Client: The target is a Nudix hydrolase domain-containing protein from Actinomycetes.

Target sequence: MLAAQATGGRRDTVTSQEPKDTAALIVNGQGEYLLHLRDNIPGICDPGTWSFLGGNRDSDDETPEDAIVRELKEEAGLAVPDLRRYAVVSLRGPDGRPGEATVFLGHWDGDVRELALTEGVMLHWFPAAVIPRLVMAPWARNLIDQYEGR

Starting minibinder: MDRDRDRERERIRREIVGKLSDILDLFHARFPDAQLIGPGNLYEDGSVPLEIAYRGKTLDYVLHIAPDSDVDELFADLERAIEAAARRADQ

This is the structural model for those sequences.
């Protein structure tokens, strides 16, 4: 192969080299962000903050694409058919160690009140103007700033 | 039966979350310089512990939301508690 993989870019790597974590940046037709208020429990990532739905891959054999679909379904019963890779971000785990997450961009116009959230406190749609007033981990705030073009 | 009770609990939870969402909207509109800082729990009895930072003060507050709660009354009580917390050091 002339490149690392014949079929091209990011999909020519072994899945064991993919970031462990995933997150979904979901935007609606009003330009609002779907955010998840995390439980304030010691030992989880970013406790008590607004963040994105997502989670770790179950194993090195699970692709980030499969993981984010599974996590959205498990956490909220949510299916977003147009998810696509958007970014890889640096973050810190609950133990303070550095890590990375694959962020997927998707669009959904549904009512959060119809979702069956299985962990965390709630989901809510936030317009961009409210985002600076939320308690968010820096990586999550920076991601929205990036999407907004700031 | 167990399935009917599960459906009723889910319905009640959705109503409580809907009222909490309305209160969050009112909070962010009324207190543009405040932040909601953890914890972020919603207990089965409709209790929602809040920690709020406003004007250099921190308020610990517990919302008690029932399916028939009046959002405007709940918010008015929260509003008064936040304002009172902000004024304590000025006396």
């Amino acid at each position: 192969m002339l490149a690392a993989q014949a079929t091209g870019g990011r999909r020519d790597t072994v899945t064991s080299q993919e970031p462990k974590d995933t997150a979904a940046l979901i935007v609606n037709g009003q330009g609002e962000y779907l955010l998840h208020l995390r439980d304030n429990i010691p030992g989880i990532c970013d406790p008590g903050t607004w963040s994105f739905l997502g989670g770790n891959r179950d194993s090195d054999d699970e692709t980030p694409e499969d993981a984010i679909v599974r996590e959205l379904k498990e956490e909220a019963g949510l299916a977003v058919p147009d998810l696509r890779r958007y970014a890889v971000v640096s973050l810190r785990g609950p133990d303070g160690r550095p890590g990375e997450a694959t962020v997927f961009l998707g669009h959904w116009d549904g009512d959060v009140r119809e979702l069956a959230l299985t962990e965390g406190v709630m989901l809510h749609w936030f317009p961009a103007a409210v985002i600076p007033r939320l308690v968010m981990a820096p990586w999550a705030r920076n991601l929205i700033d990036q999407y907004e073009g700031r | 039966m167990d399935r009917d009770r599960d459906r009723e609990r889910e319905r009640i939870r959705r109503e409580i979350v809907g009222k909490l969402s309305d209160i969050l909207d009112l909070f962010h509109a009324r207190f543009p310089d405040a932040q909601l800082i953890g914890p972020g729990n919603l207990y089965e009895d409709g209790s929602v512990p809040l920690e709020i930072a406003y004007r250099g003060k921190t308020l610990d507050y517990v919302l008690h939301i029932a399916p028939d709660s009046d959002v405007d009354e709940l918010f008015a009580d929260l509003e008064r508690a936040i304002e009172a917390a902000a004024r304590r050091a000025d006396q």

Consultant: The structures and binding effects discussed here are all computed predictions rather than laboratory measurements.

Client: How does substituting binder Asp25 to Gly compare with the starting sequence?

Consultant: It probably underperforms. Position 25 lies in the binder's first helix, but neither version has a reliably modelled position on the target, so contacts cannot explain the loss. The starting design remains the parent sequence.

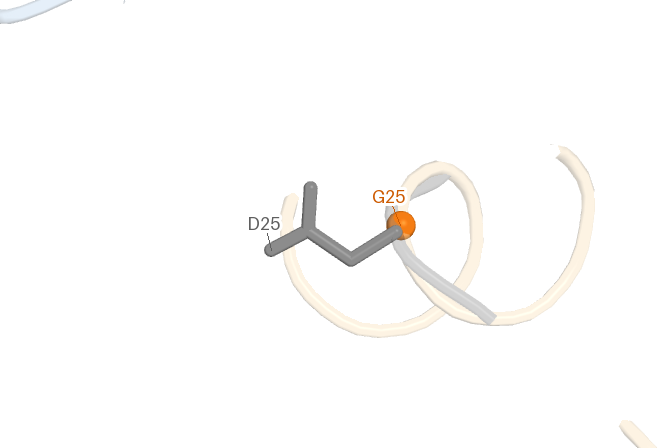
Asp25 to Gly, with the old binder laid onto the new pose and no target residue near enough to draw; close-ups show old side chains gray, new ones orange and target residues blue. The close-ups each come from a single predicted structure, whose polar contacts are dashed; some don't hold up in repeat predictions, and the text doesn't count them.

Client: Is Gly40 to Ile a gain, a loss or neutral for binding?

Consultant: A large predicted gain. The binder now docks in a defined way, with its loop residue Ile40 against target Leu37 and a backbone-to-backbone hydrogen bond to target Gly48. The branched side chain plausibly supplies a hydrophobic anchor and restrains a flexible loop. This mutant becomes the parent sequence.

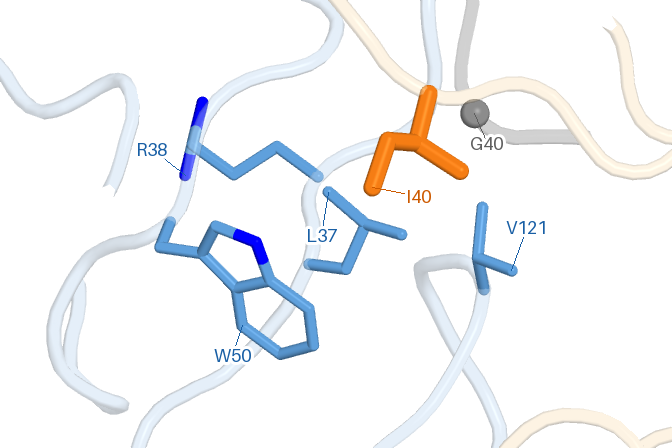
Gly40 to Ile, with target Leu37, Arg38, Trp50 and Val121.

Client: Would His28 to Leu strengthen the binder's grip?

Consultant: Yes, the predicted grip is much stronger. In the first helix, His28 rests against target Val130 and Arg133. Leucine keeps both and adds target Phe126, while the binder backbone at 28, 34 and 36 gains hydrogen bonds to target Arg133. A nonpolar side chain seems to suit this greasy patch and let the adjoining loop settle. Leu28 is carried forward.

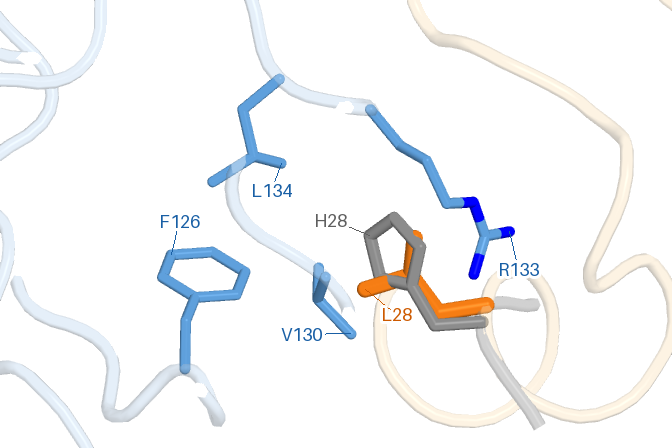
His28 to Leu, with target Phe126, Val130, Arg133 and Leu134.

Client: With Leu24 to Thr, Asp25 to Leu and Ile40 to Met, does the mutant hold on as well as before?

Consultant: No, it is expected to hold on far less well. Binder Leu24 nestles against target Trp50 and Met122, whereas threonine only grazes target Phe126. Leu25 touches target His124 without aspartate's hydrogen bond, and Met40 keeps isoleucine's contacts. Lost hydrophobic packing at 24 is a likely cause, though it is not isolated. The parent sequence stays.

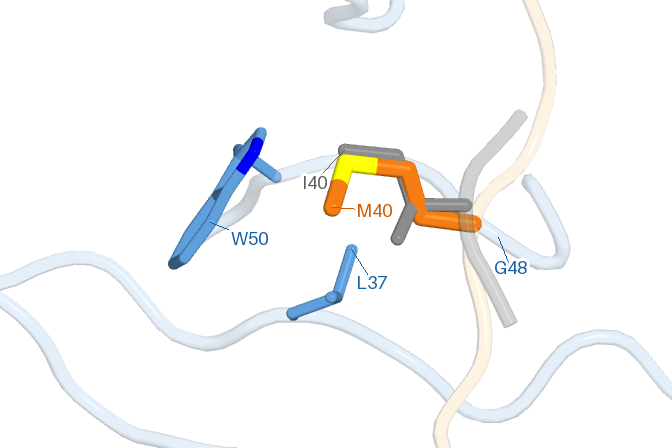
Ile40 to Met, with target Leu37, Gly48 and Trp50.

Client: Do Ser21 to Gly, Leu28 to Lys and Ile37 to Arg improve complementarity at the interface?

Consultant: No, predicted binding worsens sharply. Gly21 gives up serine's hydrogen bond to target His124. Lys28 bonds to the backbone of target Trp125, but loses target Arg133 and brings a charge beside target Phe126 and Val130, which may be costly. Position 37 skims target Val135 either way. None is kept.

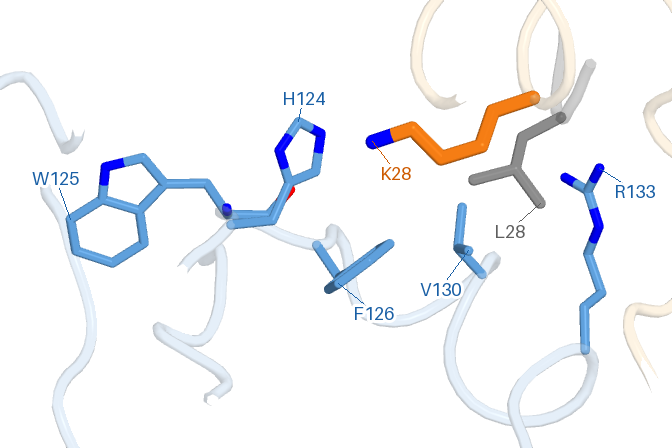
Leu28 to Lys, with target His124, Trp125, Phe126, Val130 and Arg133.

Client: How do Arg14 to Thr, Ile37 to Val and Asn41 to Asp compare with the parent sequence?

Consultant: The mutant probably matches it, and is not adopted. Binder position 14 makes no lasting contact, and 37 remains marginal. Asp41 adds a hydrogen bond to the backbone of target Asn40 but approaches the like-charged target Asp39, so the effects may cancel.

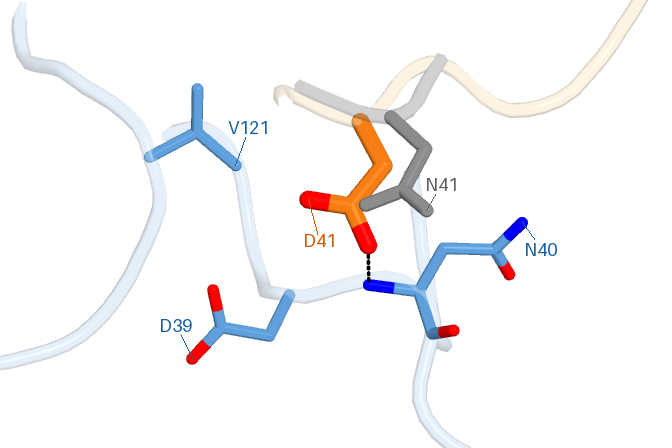
Asn41 to Asp, with target Asp39, Asn40 and Val121.

Client: Label Arg13 to Met, Leu28 to Gly and Ile37 to Val together as gain, loss or neutral.

Consultant: A large predicted loss. The binder no longer has a dependable docked position. Its Arg13 and Ile37 only brush the target in the parent sequence, so stripping away the Leu28 side chain is the likeliest cause, although the substitutions come together. The mutant is set aside.

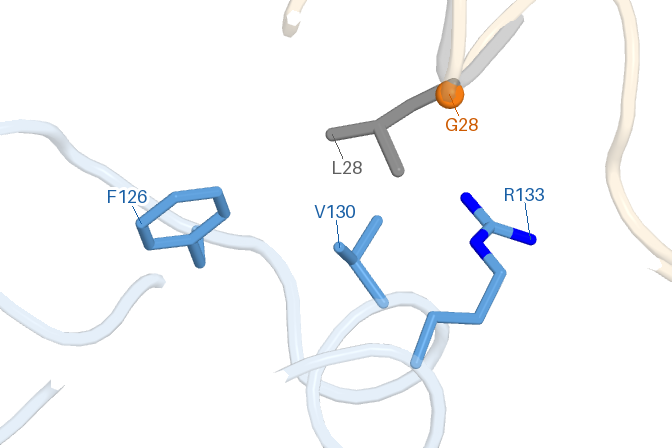
Leu28 to Gly, with target Phe126, Val130 and Arg133.

Client: Would Phe27 to Gln tighten the grip?

Consultant: No, it greatly weakens the modelled grip, and the docking becomes uncertain. Binder Phe27 only grazes target Arg133, so direct contact hardly explains this. The ring may instead support the binder's own fold. Phe27 stays.

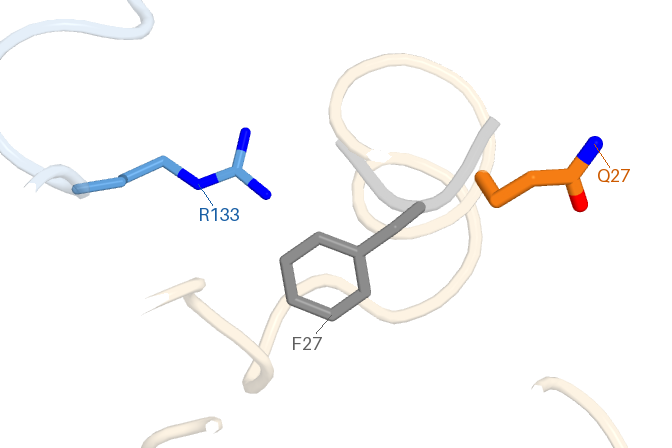
Phe27 to Gln, laid onto the earlier design's pose, with target Arg133.

Client: Does the binder hold on as well with Ser21 to Thr, Leu24 to Ala and Phe31 to Ile?

Consultant: No, its predicted hold is far weaker. Alanine appears too short to reach target Trp50 and Met122 as Leu24 does. Thr21 trades the hydrogen bond with target His124 for contact with target Arg113 and Met122, while position 31 keeps its backbone bond to target Arg133. Suspicion again falls on position 24, without proof. The parent sequence stands.

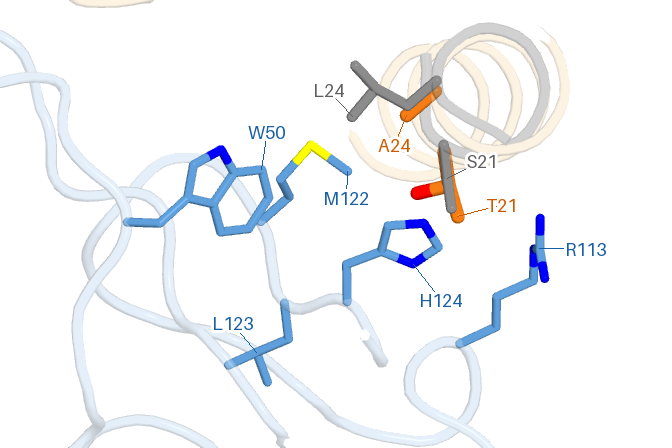
Ser21 to Thr and Leu24 to Ala, with target Trp50, Arg113, Met122 and His124.

Client: Does Val17 to His improve the fit?

Consultant: No, computed binding is much worse. Valine lightly touches target Val121 and Met122. Histidine presses on that methionine and bonds to the backbone of target Leu123, but binder Pro32 loses its backbone bond to target Arg133. Perhaps the bulkier ring shifts the helix, so new local contacts cost others farther away. Val17 stays.

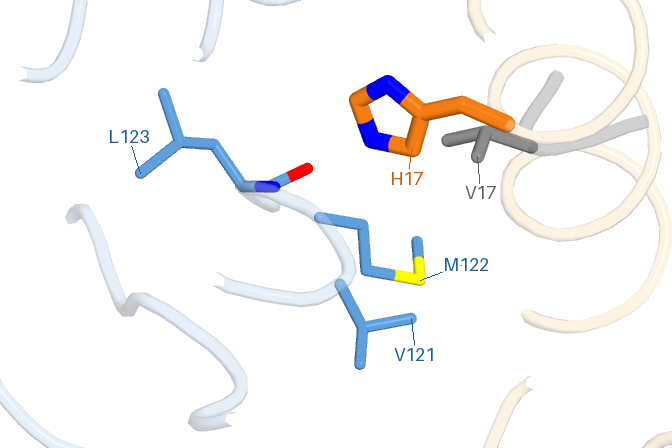
Val17 to His, with target Val121, Met122 and Leu123.

Client: Evaluate Leu28 to Phe, Gln35 to Ala and Asn41 to Thr against the parent sequence.

Consultant: This mutant probably outperforms it. Phe28 keeps leucine's contacts and also reaches target Leu134, suggesting that the ring fills the hydrophobic patch more fully. Ala35 lies against target Arg133 as glutamine does, and Thr41 adds a hydrogen bond to the existing contact with target Asn40. No substitution can take sole credit, and all three enter the parent sequence.

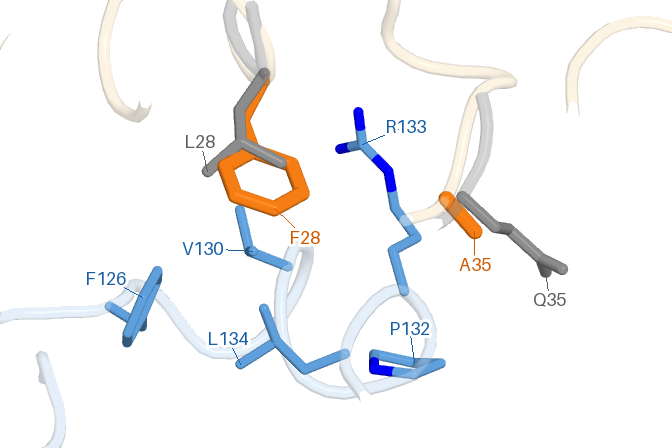
Leu28 to Phe and Gln35 to Ala, with target Phe126, Val130, Arg133 and Leu134.

Client: Is Ala34 to Leu a gain, a loss or neutral?

Consultant: Neutral, by prediction. This loop residue bonds to target Arg133 through its backbone in both versions, and the larger side chain finds no new partner. Ala34 stays.

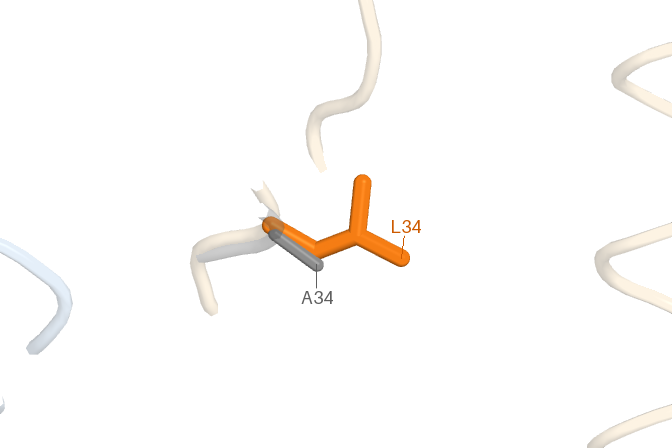
Ala34 to Leu, with no target residue near enough to draw.

Client: Would Leu20 to Glu, Ser21 to Tyr and Ile40 to Val strengthen the grip?

Consultant: No, the expected grip weakens. Tyr21 spreads over target Val112, Arg113, Met122 and His124, where serine just bonds to the histidine, and Val40 keeps isoleucine's partners. Glu20 still meets target Met122, although a carboxylate presumably suits that nonpolar neighbour less than leucine. The contacts identify no clear culprit, and none of the substitutions is kept.

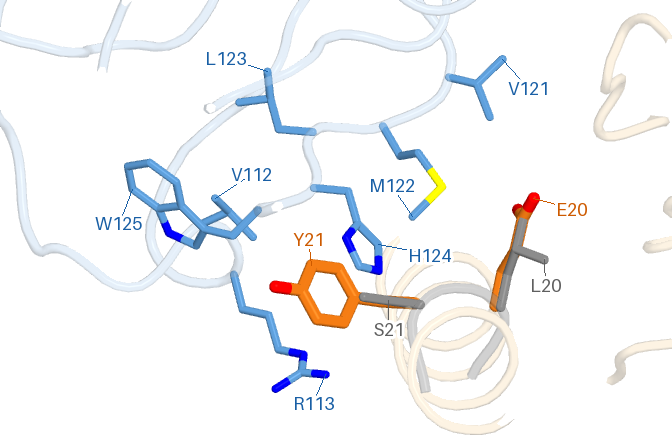
Ser21 to Tyr and Leu20 to Glu, with target Val112, Arg113, Met122 and His124.

Client: With Ser21 to Glu, Ala34 to Glu and Gly38 to Tyr, does it hold on as well?

Consultant: No, it is predicted to hold on much less well. Glu21 swaps the hydrogen bond to target His124 for a salt bridge with target Arg113, and Tyr38 bonds to the backbone of target Gly48. However, binder residues 34 and 36 lose their backbone bonds to target Arg133, while 35 gains one. Replacing glycine may distort this loop, though that is not tested alone. The parent sequence is unchanged.

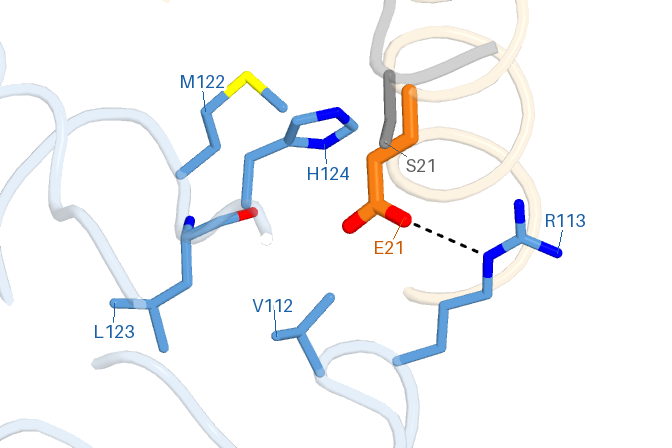
Ser21 to Glu, with target Arg113, Met122 and His124.

Client: Do Leu24 to Met, Phe28 to Tyr and Ala35 to Asp improve complementarity?

Consultant: No, modelled binding worsens. Met24 and Tyr28 retain their predecessors' partners, and Asp35 forms a salt bridge with target Arg133. Yet binder Pro32 and Leu36 lose their backbone bonds to that arginine, so the new charge may draw it out of a better arrangement. The mutant is dropped.

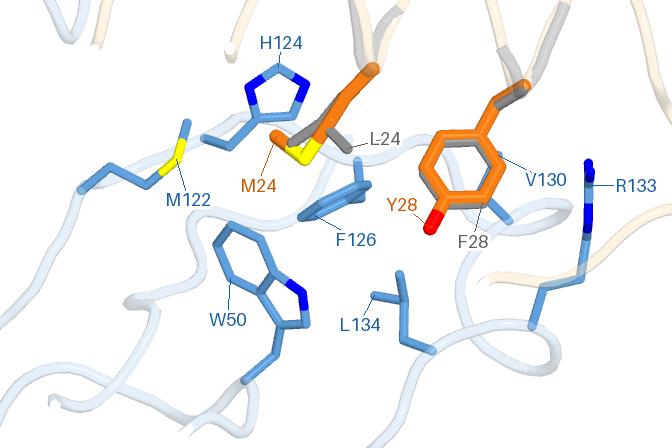
Phe28 to Tyr and Leu24 to Met, with target Trp50, Met122, Phe126, Val130 and Arg133.

Client: How do Gly18 to Asp, Asp25 to Tyr and Pro39 to Gln fare against the parent sequence?

Consultant: They probably match it. Asp18 keeps the backbone bond to target Arg113 and adds packing there, and Gln39 gains a bond to the backbone of target Pro47. Tyr25 loses the hydrogen bond to target His124, possibly offsetting those additions. Nothing is carried forward.

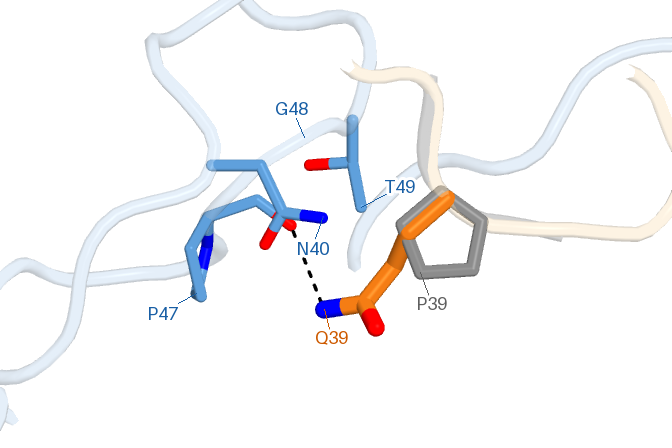
Pro39 to Gln, with target Asn40, Pro47, Gly48 and Thr49.

Client: Gain, loss or neutral for Arg13 to Thr, Ser21 to His and Ala35 to Arg?

Consultant: Neutral in the predictions. His21 bonds to target His124 as serine does, and adds contacts with target Arg113, Met122 and Leu123. Thr13 sheds only glancing contacts, and Arg35 still lies against target Arg133. Why the extra contacts bring no benefit is unclear. The parent sequence stays.

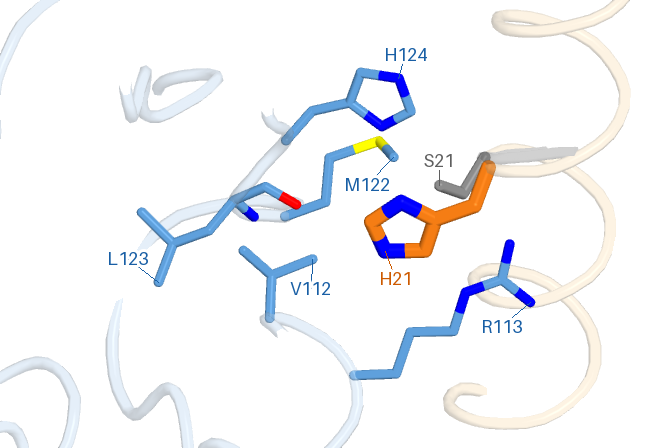
Ser21 to His, with target Arg113, Met122, Leu123 and His124.

Client: Would Ala34 to Gly strengthen the grip?

Consultant: No, predicted binding stays roughly where it is. The backbone bond to target Arg133 survives without the methyl group, which apparently contributes little. Ala34 is retained.

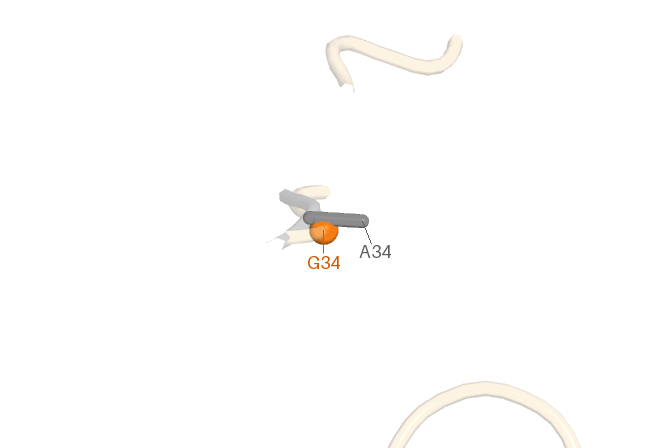
Ala34 to Gly, with no target residue close enough to show.

Client: Which design is best overall?

Consultant: The one carrying His28 to Phe, Gln35 to Ala, Gly40 to Ile and Asn41 to Thr. It is predicted to bind far better than the start, with a confidently modelled interface.

Final sequence: MDRDRDRERERIRREIVGKLSDILDLFFARFPDAALIGPITLYEDGSVPLEIAYRGKTLDYVLHIAPDSDVDELFADLERAIEAAARRADQ

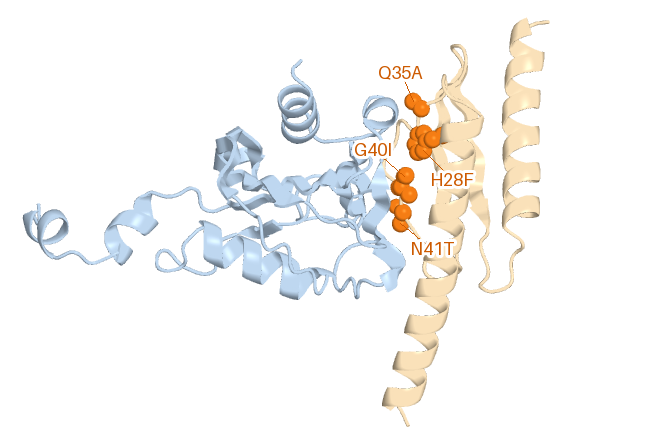
The whole final complex, with the target pale blue, the binder pale orange and side chains that differ from the start as orange spheres.

Client: What does this target want from a binder?

Consultant: The predictions favor hydrophobic anchors on a helix and the loop after it. The clearest evidence, from single substitutions, supports isoleucine at binder position 40 against target Leu37, and a sizeable nonpolar residue at 28 against target Phe126 and Val130. Leucine serves at 28, and the best design has phenylalanine. Binder Leu24 against target Trp50 and Met122 also looks important, though it only ever changes alongside other residues.

Around these anchors, the predictions favor a binder backbone that hydrogen bonds to target Arg133 from positions 28, 31, 32, 34 and 36. Polar side chains complete the modelled interface: binder Ser21 and Asp25 meet target His124, binder Asp22 pairs with target Arg113, and binder Thr41 bonds to target Asn40. Position 34 accepts alanine, leucine or glycine.

They favor keeping binder Val17 and Phe27 over histidine and glutamine, respectively. With less certainty, they argue against small residues at 24, lysine or glycine at 28, and substitutions that disturb the loop's backbone bonds to target Arg133, even when a salt bridge comes in exchange.